# Editing a minibinder against a Streptomyces HNH endonuclease

The starting design, an 82-residue minibinder, rested two helices against an HNH endonuclease from Streptomyces.

Target: MYDDACQVCGARVETSDSHYSEAAHIRGLGAPHLGPDQLSNLLCLCPNHHIEFDRFAIYIEEDWTVRRNSTGAVEYELKLHADHVIDQDHIRYHRALCGHR

Starting design: MTLEELLKEAEEYAKDIRQVEAYLAELRKKYPGLKIVDVKDGVDYVDPSSPGAAEYNDAARDLGALKKFYRETWAEIKEALA

Computed backbone of the complex, before any changes:
């Protein structure tokens, strides 16, 4: 669907015979978060942005802008695909844990 | 936000709050030596030297954020109904 392009920055990490990306859960699967293991709770991210997302360094606004938590600055607009419906409830949960409503 | 959207958001925060509160209750059972040493915004925090404290205080921080936003959402609902 995203052809290994990061939804945050658009980078496609090259390997010797293909490209690489990571499936990142928006709302974490483990307790206490108990996010569902569904496509509506997944992002396609490069390793750098996957770490940053999981560690609350970036967060996603309701309008899909991606902000740096330390500065509040908009750095990207999340890249979306029409066939990938992302549940805003999971986005809001993650954003709340970053300290933003 | 519409009133309907605010009510939905409040319901989701309330569900999330109950989930984290249940987790904290389970941690208190798992680690009976946890000692409350601070209370911020109605949320208990434990002595970081206690076994299990990091796990407890991480979830307490999450609970604090969820409760703050729940209160803010509810304040907006009340204004919409005034």
């Amino acid at each position: 669907m995203y052809d290994d392009a990061c939804q945050v920055c658009g980078a496609r990490v090259e390997t010797s015979d293909s490209h690489y990306s990571e499936a990142a859960h928006i709302r974490g699967l483990g307790a206490p978060h108990l996010g569902p293991d569904q496509l509506s709770n997944l992002l396609c991210l490069c390793p750098n942005h996957h770490i940053e997302f999981d560690r609350f360094a970036i967060y996603i606004e309701e309008d899909w802008t991606v902000r740096r938590n330390s500065t509040g600055a908009v750095e990207y607009e999340l890249k979306l695909h029409a066939d990938h419906v992302i549940d805003q409830d999971h986005i809001r949960y993650h954003r709340a844990l970053c300290g933003h409503r | 936000m519409t009133l309907e959207e605010l009510l939905k958001e409040a319901e989701e925060y309330a569900k999330d709050i109950r989930q984290v509160e249940a987790y904290l209750a389970e941690l208190r059972k798992k680690y009976p030596g946890l000692k409350i040493v601070d209370v911020k915004d109605g949320v208990d925090y434990v002595d970081p030297s206690s076994p299990g404290a990091a796990e407890y205080n991480d979830a307490a921080r999450d609970l604090g954020a969820l409760k703050k936003f729940y209160r803010e959402t509810w304040a907006e609902i009340k204004e919409a109904l005034a």

The binder's first helix ran past target Asp89, Arg92 and Tyr93 to a loop bearing target Arg27 and Ala31 through Leu34. Its second helix lay against target Ala96 and Leu97 and the target's tail, Gly99 through Arg101.

All structures were computed, and each edit's effect was inferred from the predicted interface, not measured. Each design was built on and compared with the template, the best design up to that point.

## p.Glu12Arg/p.Leu66Tyr/p.Phe69Tyr

In the first helix, binder Glu12 lay against the similarly charged target Asp89. In the second, Leu66 grazed target Ala96, while Phe69 covered that alanine and the tail. With all three replaced, the design was predicted to bind far worse and was dropped. It could not be placed reliably on the target. The tyrosine hydroxyls may have been costly to bury, but no single edit could be blamed.

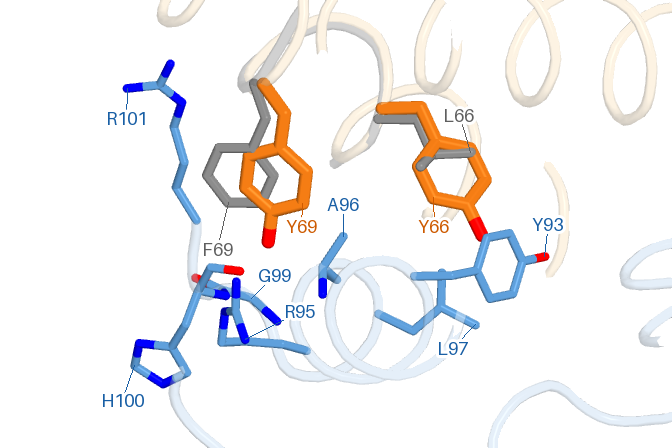
Edits p.Leu66Tyr/p.Phe69Tyr laid onto the template's pose near target Tyr93, Ala96, Leu97 and the tail, with old side chains gray, new ones orange and target residues blue. Dashes in these pictures mark polar contacts in a single prediction; only those that persist from model to model count as bonds in the text.

## p.Leu66Phe

Binder Leu66, with its light touch on target Ala96, was next changed alone. The result was a far better predicted binder and became the template. Phe66 nestled against target Tyr93, Ala96 and Leu97, suggesting that a broad, nonpolar ring filled space that leucine left open. Elsewhere, binder Asp16 gained a salt bridge to target Arg92, and binder Gln19 a hydrogen bond to target Arg27. Binder Lys8 lost its salt bridge to target Asp89, and binder Glu9 its contact with target Arg92.

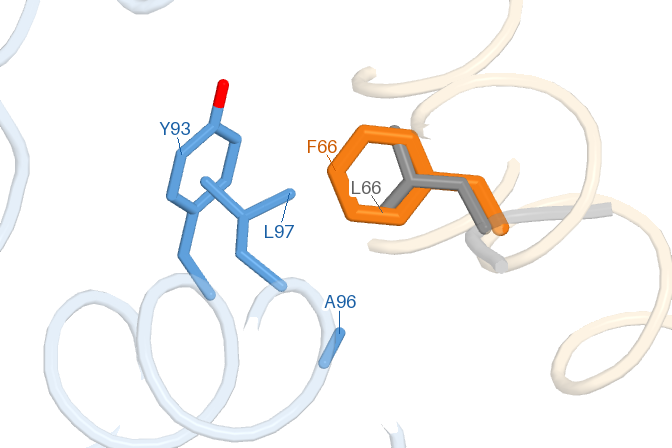
Edit p.Leu66Phe beside target Tyr93, Ala96 and Leu97.

## p.Glu72Arg

Glu72, in the binder's second helix, leaned on target Arg101. Reversing its charge gave a poorer predicted binder, which was set aside. Arg72 hydrogen-bonded to the backbone of target Gly99, and the pose shifted, with binder Glu12 replacing Glu9 in a salt bridge to target Arg101. A positive charge near that arginine may have unsettled the arrangement by more than the new contacts repaid.

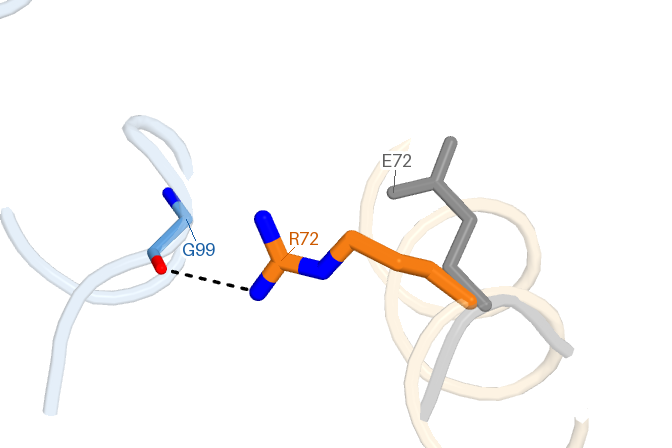
Edit p.Glu72Arg near target Gly99, with the old binder laid onto the new pose.

## p.Glu9Val

Binder Glu9 reached from the first helix to form a salt bridge with target Arg101. Predicted binding was much worse with valine, so glutamate stayed. Val9 only brushed target Arg92. The lost charge pair was the likely cost, perhaps compounded by valine's low preference for helices.

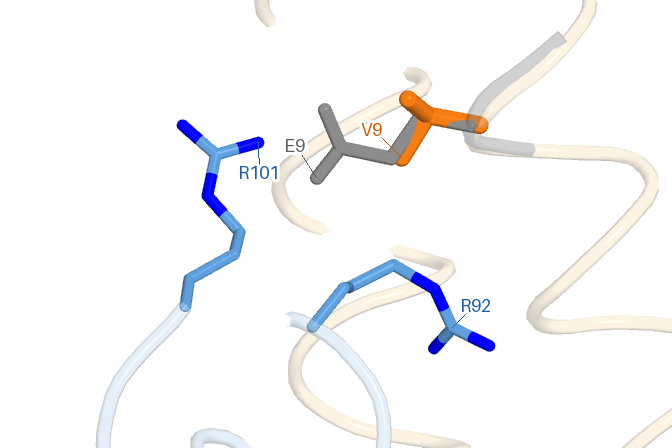
Edit p.Glu9Val with target Arg92 and Arg101.

## p.Glu9Leu/p.Glu12Trp/p.Phe69Asp

These edits replaced binder Glu9, paired with target Arg101; Glu12, beside target Asp89; and Phe69, spread over target Ala96 and the tail. The design was a far poorer predicted binder and was discarded. No dependable pose emerged. Removing a salt bridge and an aromatic surface together plausibly undermined both helices' contacts, although the effects could not be separated.

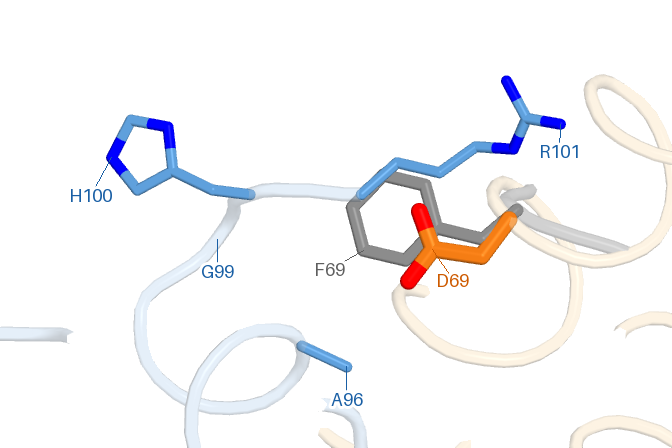
Edit p.Phe69Asp laid onto the template's pose by target Ala96, Gly99, His100 and Arg101.

## p.Asp16Gln

Asp16, in the binder's first helix, formed salt bridges with target Arg27 and Arg92 and touched target Tyr93. The glutamine design was predicted to bind much worse and was not kept. Gln16 still met the tyrosine, but its neutral amide could make neither bridge, and binder Gln19 lost its hydrogen bonds to the backbone of target Pro32 and His33. The negative charge seemed to anchor this stretch of helix.

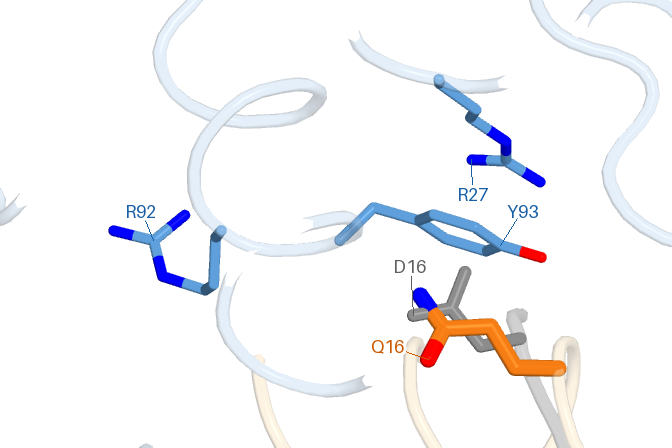
Edit p.Asp16Gln among target Arg27, Arg92 and Tyr93.

## p.Leu6Gln

Early in the first helix, binder Leu6 made only glancing contact with target Arg101. Glutamine left predicted binding about the same, and the template stood. Gln6 found no lasting partner on the target, consistent with a peripheral position.

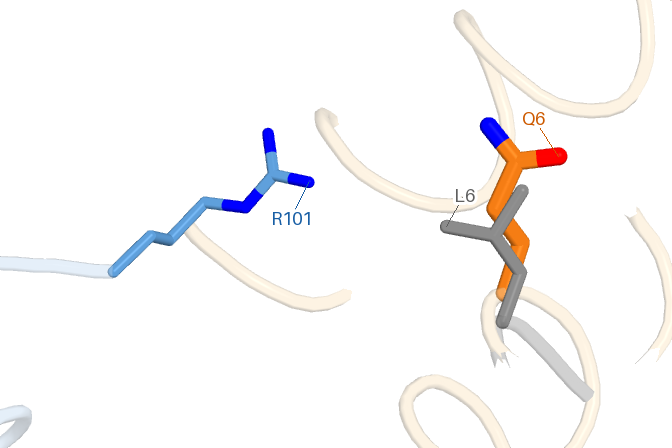
Edit p.Leu6Gln near target Arg101.

## p.Phe66Met

Binder Phe66 sat against target Tyr93, Ala96 and Leu97. Methionine made a far poorer predicted binder, so the ring was retained. The complex had no trustworthy pose from which to read contacts. Since leucine had also fared much worse than phenylalanine, hydrophobicity alone appeared insufficient here; the ring's flat, rigid shape probably mattered.

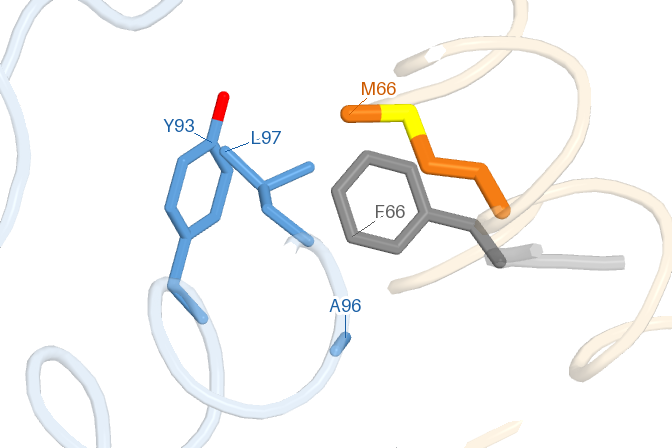
Edit p.Phe66Met with target Tyr93, Ala96 and Leu97.

## p.Glu12Tyr

Binder Glu12 held its negative charge close to target Asp89. With tyrosine there, the design was predicted to bind about as well, and the edit was not carried forward. Tyr12 lay against target Asp89 and Arg92. Any relief from repulsion may have been offset by losing an acid near the target's arginines.

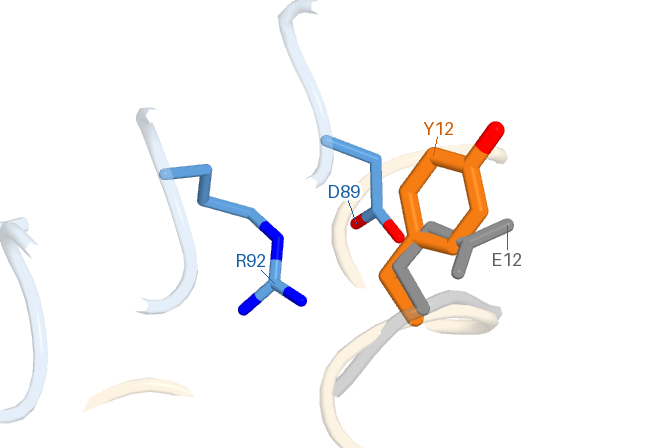
Edit p.Glu12Tyr beside target Asp89 and Arg92.

## p.Glu76Trp

Late in the second helix, binder Glu76 made a salt bridge with target Arg101. The tryptophan design was predicted to bind worse and was dropped. Trp76 rested against the arginine, while binder Glu72 lost contact with it. Bulk apparently substituted poorly for charge, despite new contacts that included a salt bridge from binder Glu12 to target Arg92.

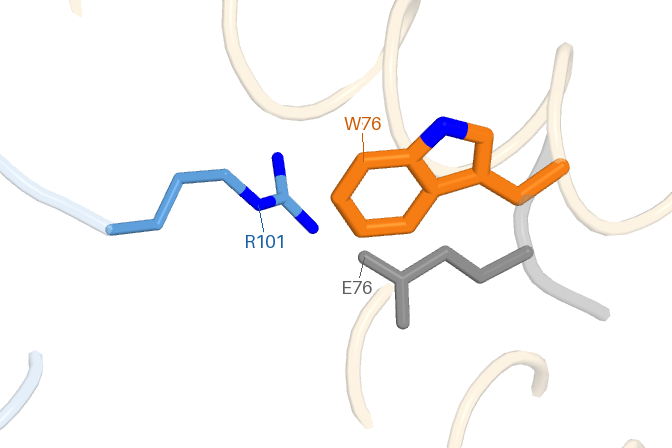
Edit p.Glu76Trp next to target Arg101.

## p.Asp16Tyr

This edit put an aromatic ring where binder Asp16 had bridged target Arg27 and Arg92 beside target Tyr93. A much poorer predicted binder resulted, and aspartate stayed. Like glutamine, Tyr16 kept only the contact with target Tyr93, and binder Gln19 again lost its hydrogen bonds to the loop backbone. Binder Lys15 also came near the like-charged target Arg27. Similar losses from two very different neutral residues pointed to the missing charge.

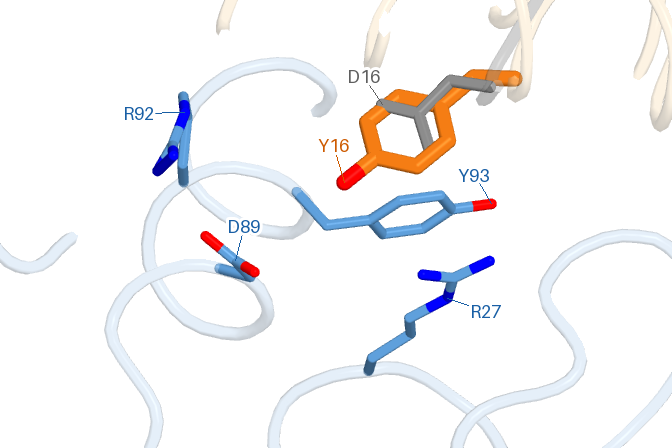
Edit p.Asp16Tyr with target Arg27, Asp89, Arg92 and Tyr93.

## p.Leu6Pro/p.Lys8Leu/p.Glu9Asp

In the template's first helix, Leu6 skimmed target Arg101, Lys8 had no persistent target contact, and Glu9 formed a salt bridge with that arginine. The combination was predicted to bind far worse and was rejected. Its placement on the target was uncertain. Proline may have disrupted the helix, or the shorter aspartate may have fallen short of its partner; this design could not distinguish the causes.

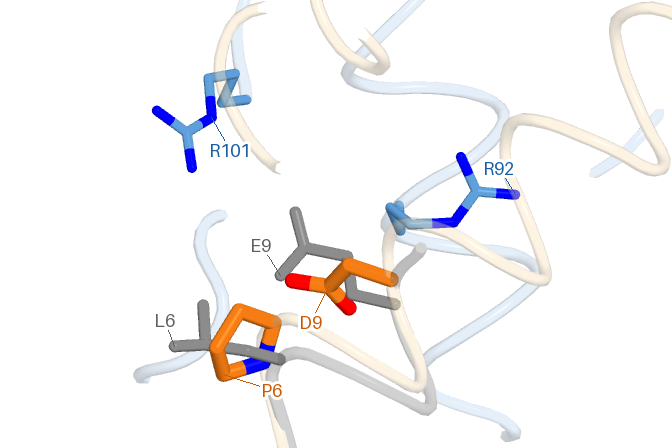
Edits p.Leu6Pro/p.Glu9Asp near target Arg92 and Arg101.

## p.Glu12Asn/p.Ser50Ala/p.Glu76Asp

Binder Glu12 abutted target Asp89, binder Ser50 lay in a loop without a steady target partner, and binder Glu76 paired with target Arg101. This design was a better predicted binder, and all three edits entered the template. Asn12 hydrogen-bonded to target Asp89, Asp76 preserved the salt bridge, and Ala50 remained off the interface. Turning a repulsion into a hydrogen bond was a plausible explanation, but none of these edits was tested alone.

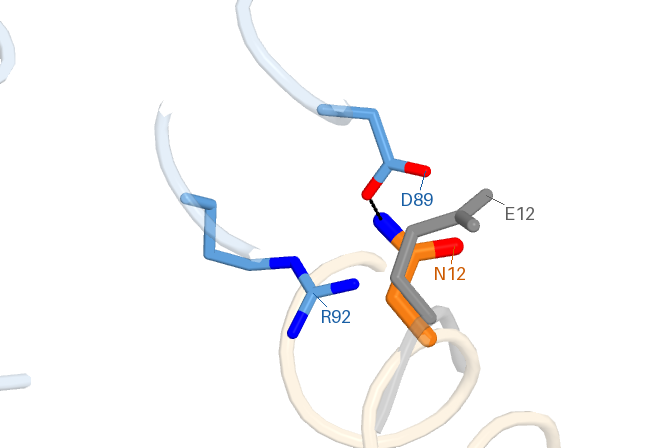
Edit p.Glu12Asn beside target Asp89 and Arg92.

## p.Ala65Asn

Ala65, in the binder's second helix, scarcely reached target Ala96. With asparagine, the design was predicted to bind better and took over as the template. Asn65 formed a hydrogen bond to the backbone of target Ala96. The longer, polar side chain probably helped by engaging a backbone group that alanine's methyl could not bond with.

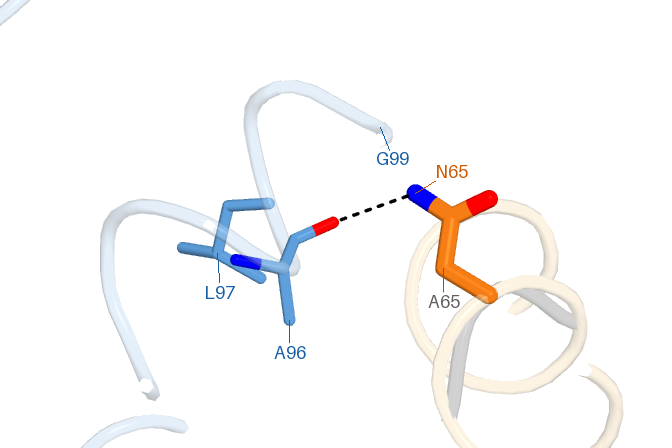
Edit p.Ala65Asn with target Ala96, Leu97 and Gly99.

## p.Lys78Arg

Binder Lys78, near the end of the second helix, had no regular contact with the target. Predicted binding hardly changed with arginine, so lysine remained. Arg78 also stayed clear of the target and carried the same charge, which likely explained the tie.

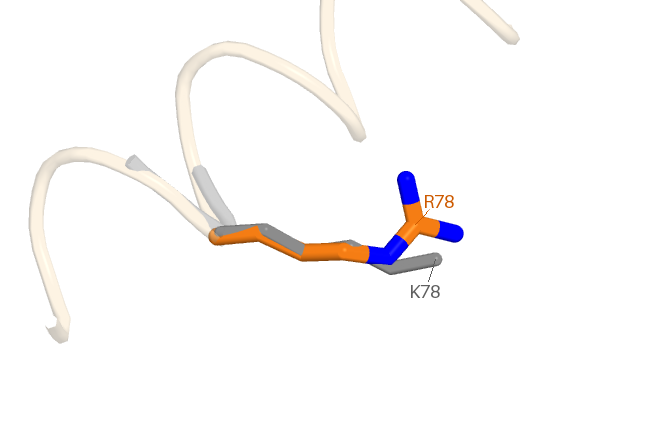
Edit p.Lys78Arg, with no target residue close enough to draw.

## p.Ile36Val/p.Ser49Thr/p.Lys67Met

Neither the binder's loop residues Ile36 and Ser49 nor its second-helix Lys67 engaged the target steadily. The edited design was a comparable predicted binder and did not replace the template. The new residues were equally uninvolved, suggesting some tolerance outside the binding face.

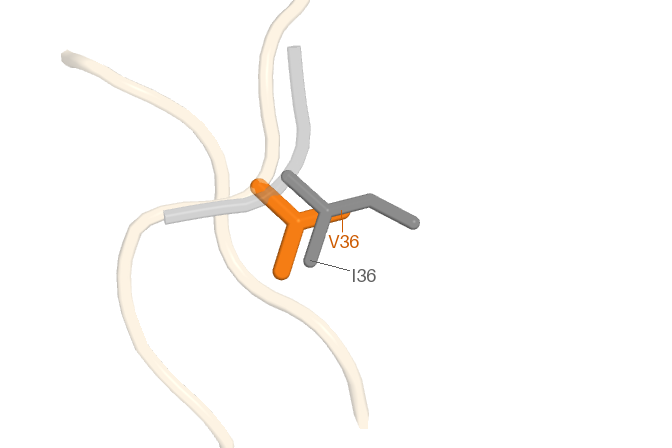
Edit p.Ile36Val, with no target residue within drawing range.

## p.Phe69His

Binder Phe69 lay across target Ala96, Gly99, His100 and Arg101. The histidine design was predicted to bind far worse, and phenylalanine was kept. His69 touched the same residues, and binder Asn65 even added a hydrogen bond to the backbone of target Leu97, so the contacts did not explain the loss. Possibly the smaller, more polar ring was less favorable to bury.

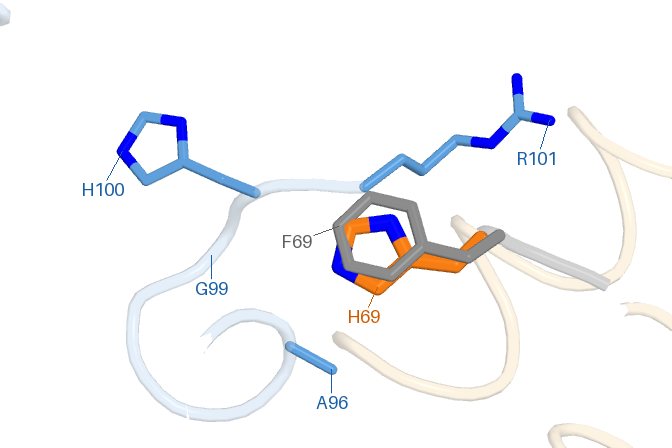
Edit p.Phe69His against target Ala96, Gly99, His100 and Arg101.

## p.Tyr56Trp

Tyr56, in the binder's second helix, made no sustained contact with the target. The tryptophan design was predicted to bind about equally well and was not adopted. Trp56 did not engage the target either, so its larger ring presumably had nothing to add.

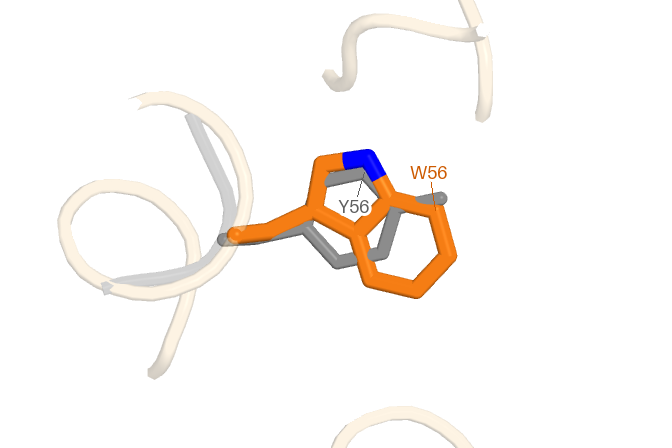
Edit p.Tyr56Trp, with no target residue near enough to show.

## The final design

The best design carried p.Glu12Asn/p.Ser50Ala/p.Ala65Asn/p.Leu66Phe/p.Glu76Asp. It was a far better predicted binder than the starting design, with a confidently modelled interface.

Final design: MTLEELLKEAENYAKDIRQVEAYLAELRKKYPGLKIVDVKDGVDYVDPSAPGAAEYNDAARDLGNFKKFYRETWADIKEALA

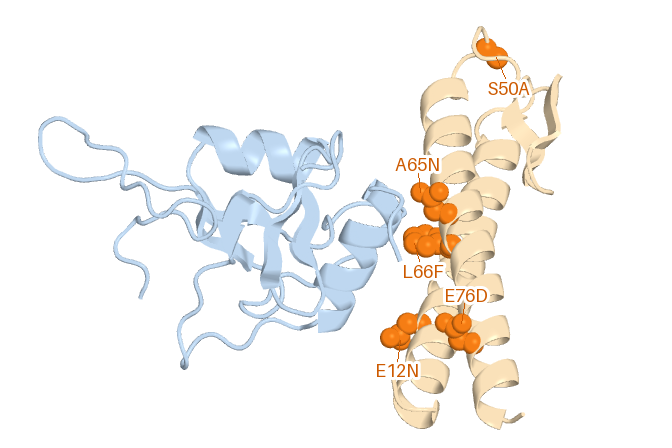
The final complex, with the target pale blue, the binder pale orange and side chains that differ from the start as orange spheres.

## What this target wanted from a binder

The predictions favored two nonpolar aromatic rings on the binder's second helix: Phe66 against target Tyr93, Ala96 and Leu97, and Phe69 across target Ala96 and the tail. Around them, they favored acids facing the target's arginines. Binder Asp16 bridged target Arg27 and Arg92, while binder Glu9 and either acid at position 76 paired with target Arg101.

Amides completed the preferred interface. Binder Asn65 bonded to the backbone of target Ala96, and binder Asn12 to target Asp89, although the latter's benefit was never isolated. Binder Gln19 and Tyr23 met the target loop from Ala31 to Leu34, but neither was varied.

The predictions disfavored neutral replacements for the acids at binder positions 9, 16 and 76, arginine at 72, leucine or methionine at 66, and histidine at 69. Designs that changed only peripheral or noncontacting residues made little difference to predicted binding.